Client: Which surface of the target, a transcriptional regulator, does this minibinder cover?

Consultant: Two binder helices lie across the target's N-terminal strand and the face of a neighboring helix. The structures and all effects on binding come from computation and have not been tested experimentally.

Client: The target sequence is: MHFDYQQFHIDASPLDEGGRYYARAKIYRRASASGDAVEVKYSGDLGDYPSDVDAMEAAQRWAIQWCDENSA

The starting binder is: SRARRKLRSAVRAFIQIAQEYAAFLRKKGKGLSRRRKFAYVRLLGRKYVLFLNAIKRVKGPKRLKRKFRKELKKAYKKYRKELLEIIASQ

The two are predicted to dock like this:
């Protein structure tokens, strides 16, 4: 799951490990005329979930909150 | 304006997520249980609330915020209907 929010691009794709789903998000500053997208934040492990949908939702929530707090 | 850009970004992010849910259900939905298909409809509702709250937190003119809250609601209704139609077709 990838989407743009404010000046950021977010990768909230869960990691699938044997039927357990681990939430994590990578946040990039969106590419500009002067350069490619650059990773500016990695969430680390946000926990494991019984479904990919739950893991994705958790990662998206975390990433959106981070973007709101760091949009300056 | 900065407020307008933040508000537009919230609506665009919601739409992008909704499109990803629809694309996933079209591509992989036939292999999912009915319960798991409907989980995407519930998630869309959760994302609507998430971005509605993001709009509320933006500092800016009330008229502008009302405009984008309406746009967000319109997008939610459109994509909820689309997800339900995809599920019904499978």
């Amino acid at each position: 799951m990838h989407f743009d929010y404010q000046q950021f691009h977010i990768d909230a794709s869960p990691l699938d490990e044997g039927g357990r789903y681990y939430a994590r998000a990578k946040i990039y500053r969106r590419a500009s005329a002067s350069g490619d997208a650059v990773e500016v934040k990695y969430s680390g492990d946000l926990g494991d979930y019984p479904s990919d949908v739950d893991a994705m939702e958790a990662a998206q929530r975390w990433a959106i909150q981070w973007c709101d707090e760091n949009s300056a | 304006s900065r407020a307008r850009r933040k508000l537009r970004s919230a609506v665009r992010a919601f739409i992008q997520i909704a499109q990803e849910y629809a694309a996933f259900l079209r591509k992989k939905g036939k292999g999912l249980s009915r319960r798991r298909k409907f989980a995407y409809v519930r998630l869309l509702g959760r994302k609507y609330v998430l971005f509605l709250n993001a709009i509320k937190r933006v500092k800016g003119p009330k008229r502008l915020k009302r405009k984008f809250r309406k746009e967000l609601k319109k997008a939610y209704k459109k994509y909820r209907k689309e997800l339900l139609e995809i599920i019904a077709s499978q």

Should the binder mutations Glu20Asp and Arg57Asp, made together, be avoided?

Consultant: Yes, predicted binding drops. Binder Glu20 rests against target Met1, and binder Arg57 forms a salt bridge with target Asp68. The variant has no reliably modeled placement. Asp20 has less reach and Asp57 could repel Asp68, but this step cannot separate the two effects.

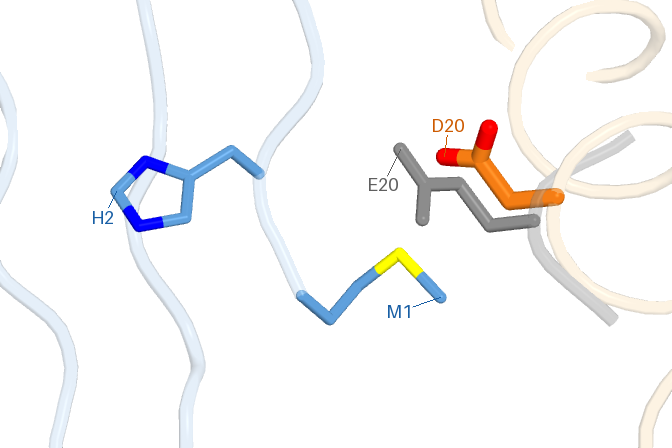
Glu20Asp near target Met1 and His2, with the old side chain gray, the new one orange and target residues blue. The close-ups each come from a single predicted structure, whose polar contacts are dashed; the text follows the consensus of the predictions, so the two can differ.

Client: Does Lys47Arg, in the binder's second helix, weaken or strengthen its grip?

Consultant: Neither; the predicted grip is essentially unchanged. Arginine keeps lysine's contacts with target Glu57 and Gln60, but loses the Glu57 salt bridge and brings its positive charge near target Arg61. New contacts from binder Tyr40 to target Asp52 and Met56 may compensate. The baseline, our best design so far, keeps Lys47.

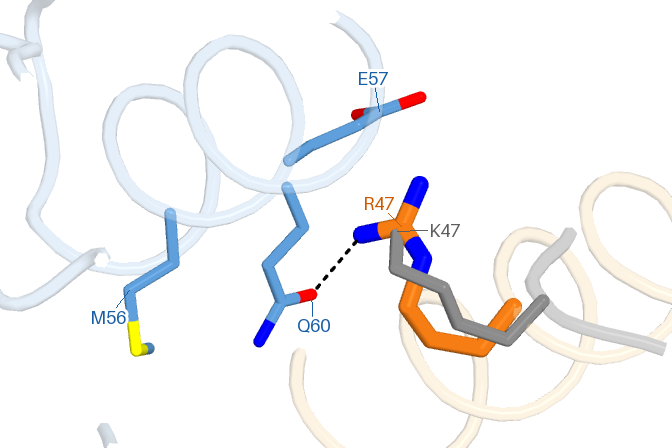
Lys47Arg with target Met56, Glu57 and Gln60.

Client: What is the expected outcome of Phe51Ile?

Consultant: Probably diminished binding. Phe51, in the second helix, lies against target Tyr5 and Ile64, and with isoleucine the model finds no convincing complex. Both side chains are hydrophobic, so the ring's size and flat shape likely matter.

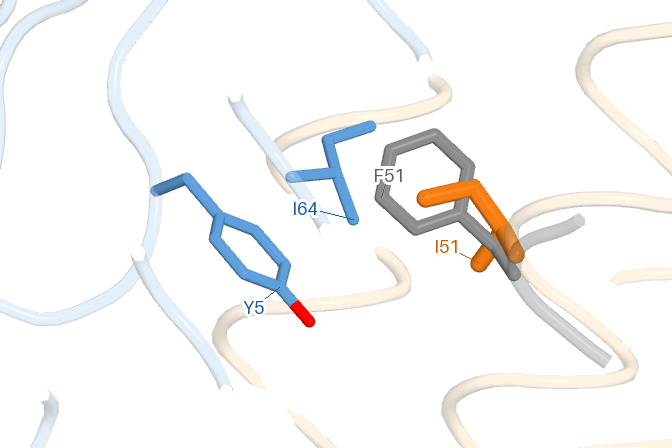
Phe51Ile with target Tyr5 and Ile64.

Client: Should Ala54Ile, a turn further along, be avoided?

Consultant: No, it greatly boosts predicted binding and joins the baseline. Alanine only grazes target Tyr5 and Asp68; isoleucine also brushes Ile64. Binder Gln16 gains contact with target Asp4, while binder Arg57 loses its salt bridge. The larger side chain may fill out the hydrophobic patch, though such light contacts do not fully explain the gain.

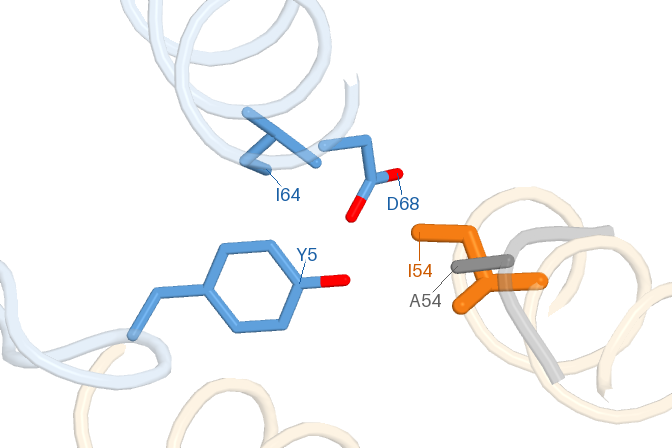
Ala54Ile with target Tyr5, Ile64 and Asp68.

Client: Does Phe51Ser loosen or tighten the hold?

Consultant: It loosens it sharply in the prediction, leaving no dependable binding arrangement. A small, polar serine presumably cannot cover target Tyr5 and Ile64 as the ring does.

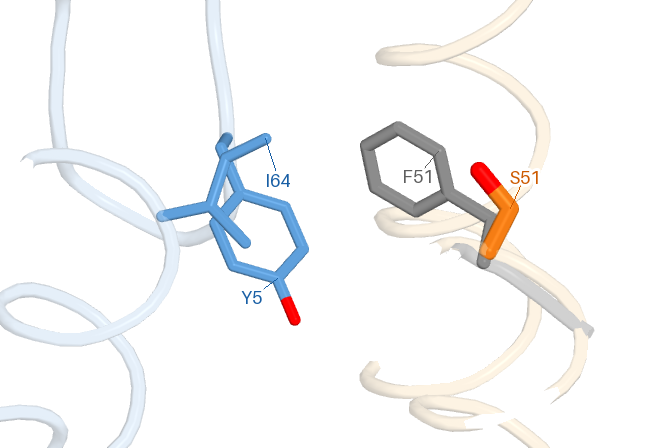
Phe51Ser laid onto the earlier design's pose, with target Tyr5 and Ile64.

Client: What should I expect from Ala13Glu, in the first helix?

Consultant: Probably much weaker binding. Ala13 sits against target Tyr5, and with glutamate the model cannot settle on a placement. The likely problem is a larger, charged group in a snug spot where it must shed water.

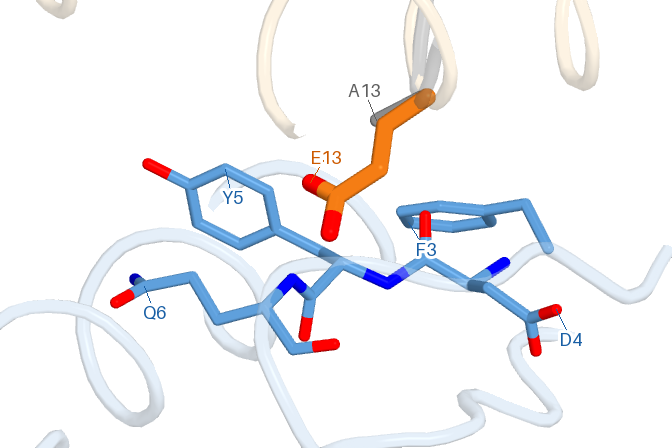
Ala13Glu laid onto the earlier design's pose, with target Phe3, Asp4, Tyr5 and Gln6.

Client: Should I avoid the pair Leu7Ala and Phe24Met, both in that helix?

Consultant: No, predicted binding improves, and both enter the baseline. Position 7 makes no consistent target contact either way. Phe24 only skims target Asp52, whereas flexible Met24 nestles against target Val53 and Met56. Binder Ile17 also reaches target Gln60, and binder Lys47 gains a hydrogen bond to the backbone of target Glu57. Methionine's hydrophobic fit is a plausible cause, but neither mutation is tested alone.

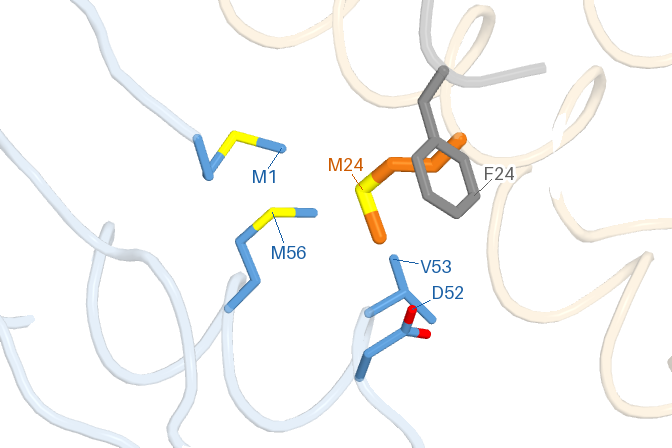
Phe24Met with target Met1, Asp52, Val53 and Met56.

Client: Do Arg2Leu and Ser9Leu together weaken or strengthen the grip?

Consultant: They weaken it greatly, by prediction. Binder position 2 loses its faint contact with target Ser71 and Ala72. Ser9 touches target Tyr5 and Gln6 and hydrogen-bonds to the Gln6 backbone; leucine keeps only the contact with Gln6. Binder Lys6 also loses a salt bridge to target Asp68, and binder Ala13 leaves target Phe3. The first helix may sit less well, but neither mutation can be singled out.

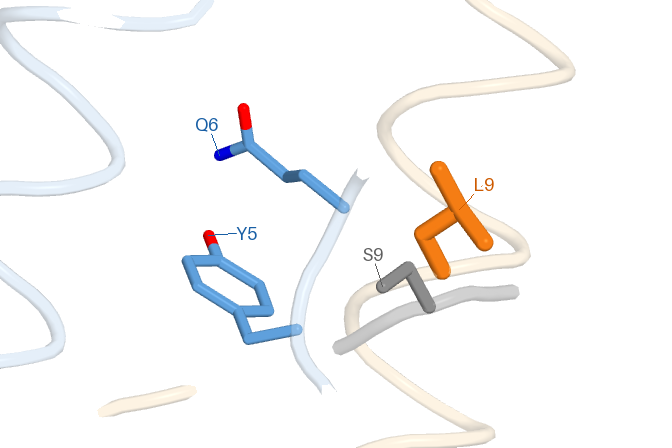
Ser9Leu with target Tyr5 and Gln6.

Client: What is the expected outcome of Phe51Gln?

Consultant: Probably a severe loss of binding, with no trustworthy modeled complex. Glutamine is longer than serine, but its polar amide seems a poor substitute for a ring against target Tyr5 and Ile64.

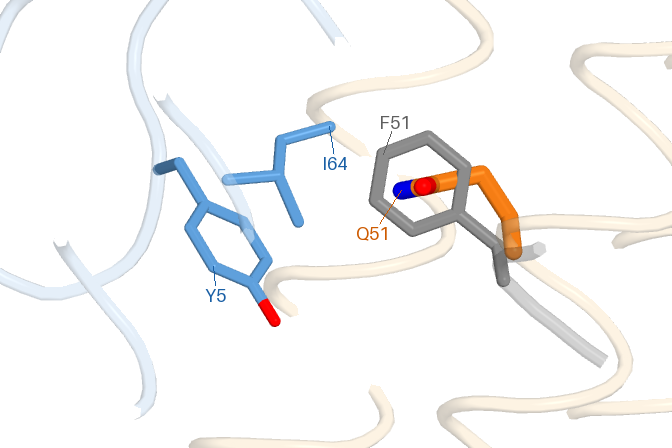
Phe51Gln with target Tyr5 and Ile64.

Client: Should Met24His with Phe51His be avoided?

Consultant: Yes, predicted binding falls steeply, and the binder's placement becomes uncertain. Met24 contacts target Val53 and Met56, and Phe51 contacts target Tyr5 and Ile64, so both hydrophobic sites receive a more polar ring. Given the other results at position 51, that mutation could suffice; the cost of His24 is unknown.

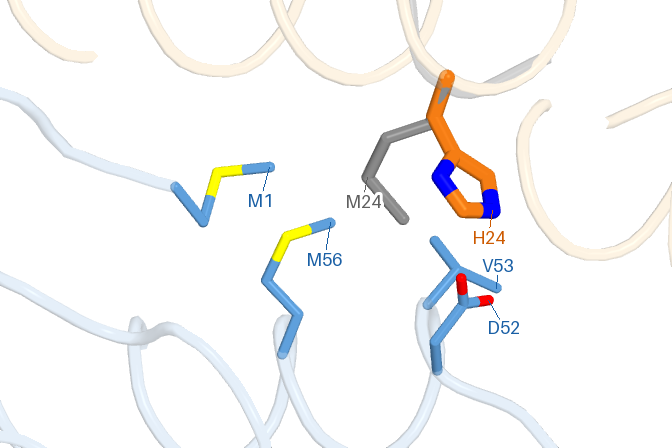
Met24His laid onto the earlier design's pose, with target Met1, Asp52, Val53 and Met56.

Client: Does Arg2Thr weaken or strengthen the hold?

Consultant: Neither; the computed hold is about the same, and Arg2 stays. Threonine gives up the glancing contact with target Ser71 and Ala72, which apparently contributes little. That casts suspicion on Leu9 in the earlier pair, without proving it responsible.

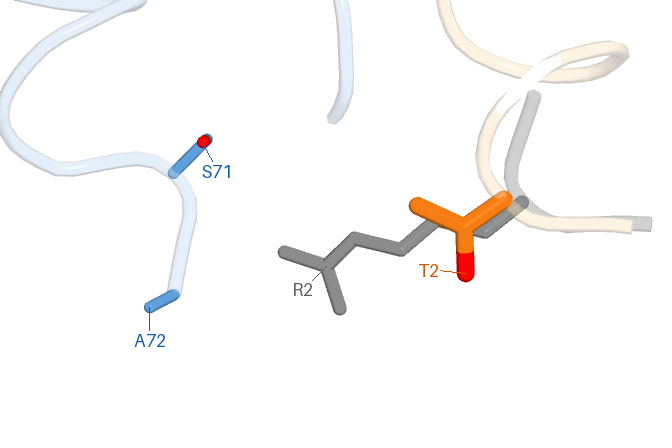
Arg2Thr with target Ser71 and Ala72.

Client: What do you expect from Ser9Trp?

Consultant: Probably unchanged binding, so the baseline keeps serine. Tryptophan loses the hydrogen bond to the target's Gln6 backbone but spreads over target Asp4, Tyr5, Gln6 and Arg30. Broader contact may offset the lost bond, and bulk itself seems tolerable here.

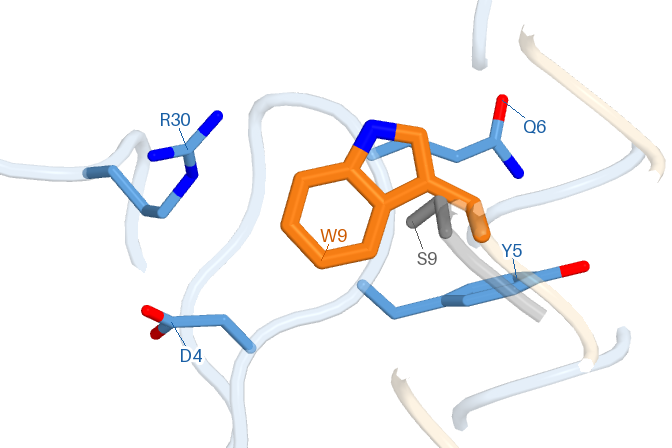
Ser9Trp with target Asp4, Tyr5, Gln6 and Arg30.

Client: Should Lys47Thr be avoided?

Consultant: No, predicted binding rises markedly, and it joins the baseline. Lysine makes a salt bridge to target Glu57 and hydrogen bonds to that residue's backbone and to Gln60; threonine hardly reaches Gln60. However, binder Arg46 now lies against Glu57 and no longer sits close to the like-charged target Arg61. Binder Ala39 meets target Val53, binder Ile17 shifts from target Gln60 to Met1, and binder Ala13 loses target Phe3. A shorter, neutral side chain may let its neighbors settle better, which arginine would not offer.

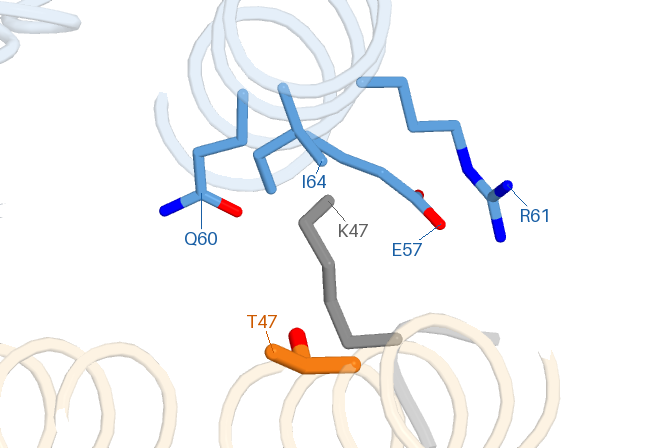
Lys47Thr with target Glu57, Gln60, Arg61 and Ile64.

Client: Does Tyr21Leu, in the first helix, loosen or tighten the grip?

Consultant: Neither, according to the prediction, so Tyr21 remains. Leucine keeps target Met1 but loses Met56 and the hydrogen bond to Gln60. Binder Ile17 regains Gln60, while binder Arg36 and Arg46 lose contacts with target Pro50 and Glu57, respectively. The contacts do not explain why these losses cost so little.

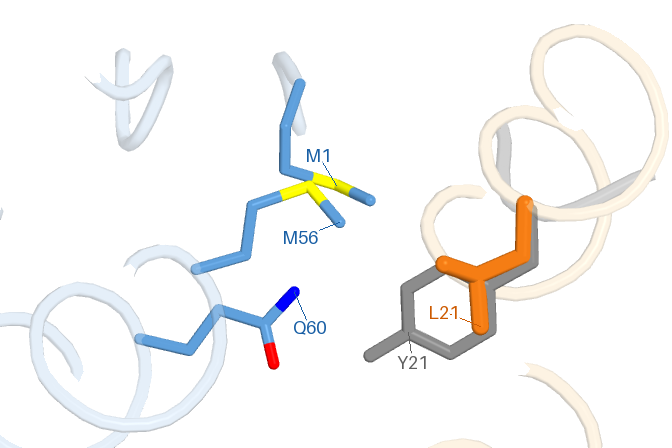
Tyr21Leu with target Met1, Met56 and Gln60.

Client: What is the expected outcome of Leu50Tyr, in the second helix?

Consultant: Probably unchanged binding, and Leu50 is retained. Either side chain lies against target Arg61 and Ile64, suggesting that leucine already supplies the nonpolar surface needed.

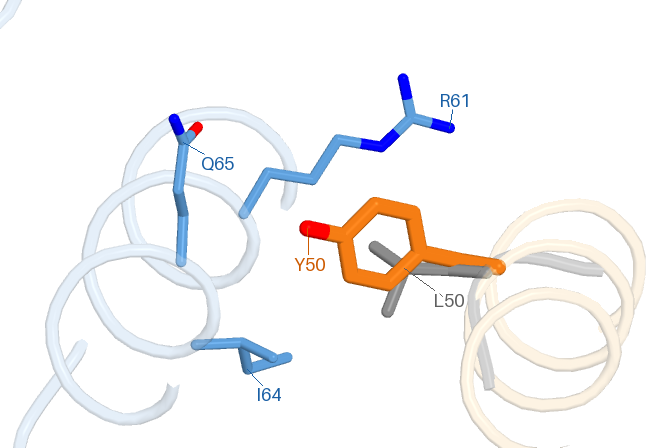
Leu50Tyr with target Arg61, Ile64 and Gln65.

Client: Should Ala13Asp be avoided?

Consultant: Yes, predicted binding drops steeply. Aspartate keeps alanine's contact with target Tyr5 and hydrogen-bonds to the Gln6 backbone, but binder Ser9 loses its hold on Gln6, and binder Lys6 loses its salt bridge to target Asp68. New contacts from binder Met24, Thr47 and Ile54 do not make up the difference. As with glutamate, crowding a charge against Tyr5 is the likely cost.

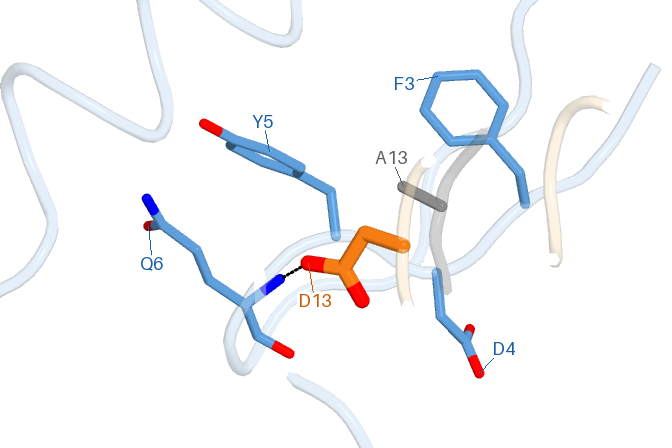
Ala13Asp with target Phe3, Asp4, Tyr5 and Gln6.

Client: Which design comes out best overall?

Consultant: The one carrying Leu7Ala, Phe24Met, Lys47Thr and Ala54Ile. It is predicted to bind far better than the start, with a confidently modeled interface.

Its sequence is: SRARRKARSAVRAFIQIAQEYAAMLRKKGKGLSRRRKFAYVRLLGRTYVLFLNIIKRVKGPKRLKRKFRKELKKAYKKYRKELLEIIASQ

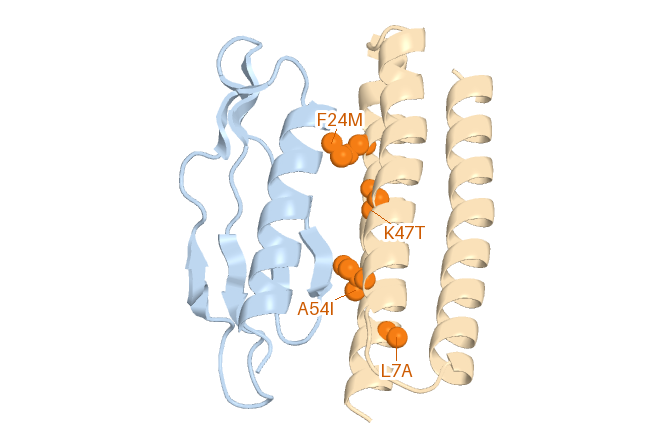
The final complex, with the target pale blue, the binder pale orange and side chains that differ from the start as orange spheres.

Client: So what does this target want from a binder?

Consultant: The predictions favor hydrophobic cover for target Tyr5 and Ile64: phenylalanine at binder position 51, isoleucine at 54, leucine or tyrosine at 50, and a small alanine at 13. Binder Ile17 and Tyr21 cover target Met1, with leucine tolerated at 21. Binder Met24, favored as part of a pair, meets target Met56, while binder Ala39, Tyr40 and Leu43 surround target Val53.

At binder position 47, they favor short, neutral threonine over a long positive side chain. Salt bridges remain from binder Lys6, Lys28 and Arg46 to target Asp68, Asp52 and Glu57, respectively, though none is tested alone. Positions 2 and 9 allow some variation, but not leucine at both together. Above all, the predictions argue against acidic residues at 13 and against trading the Phe51 ring for a smaller or more polar side chain.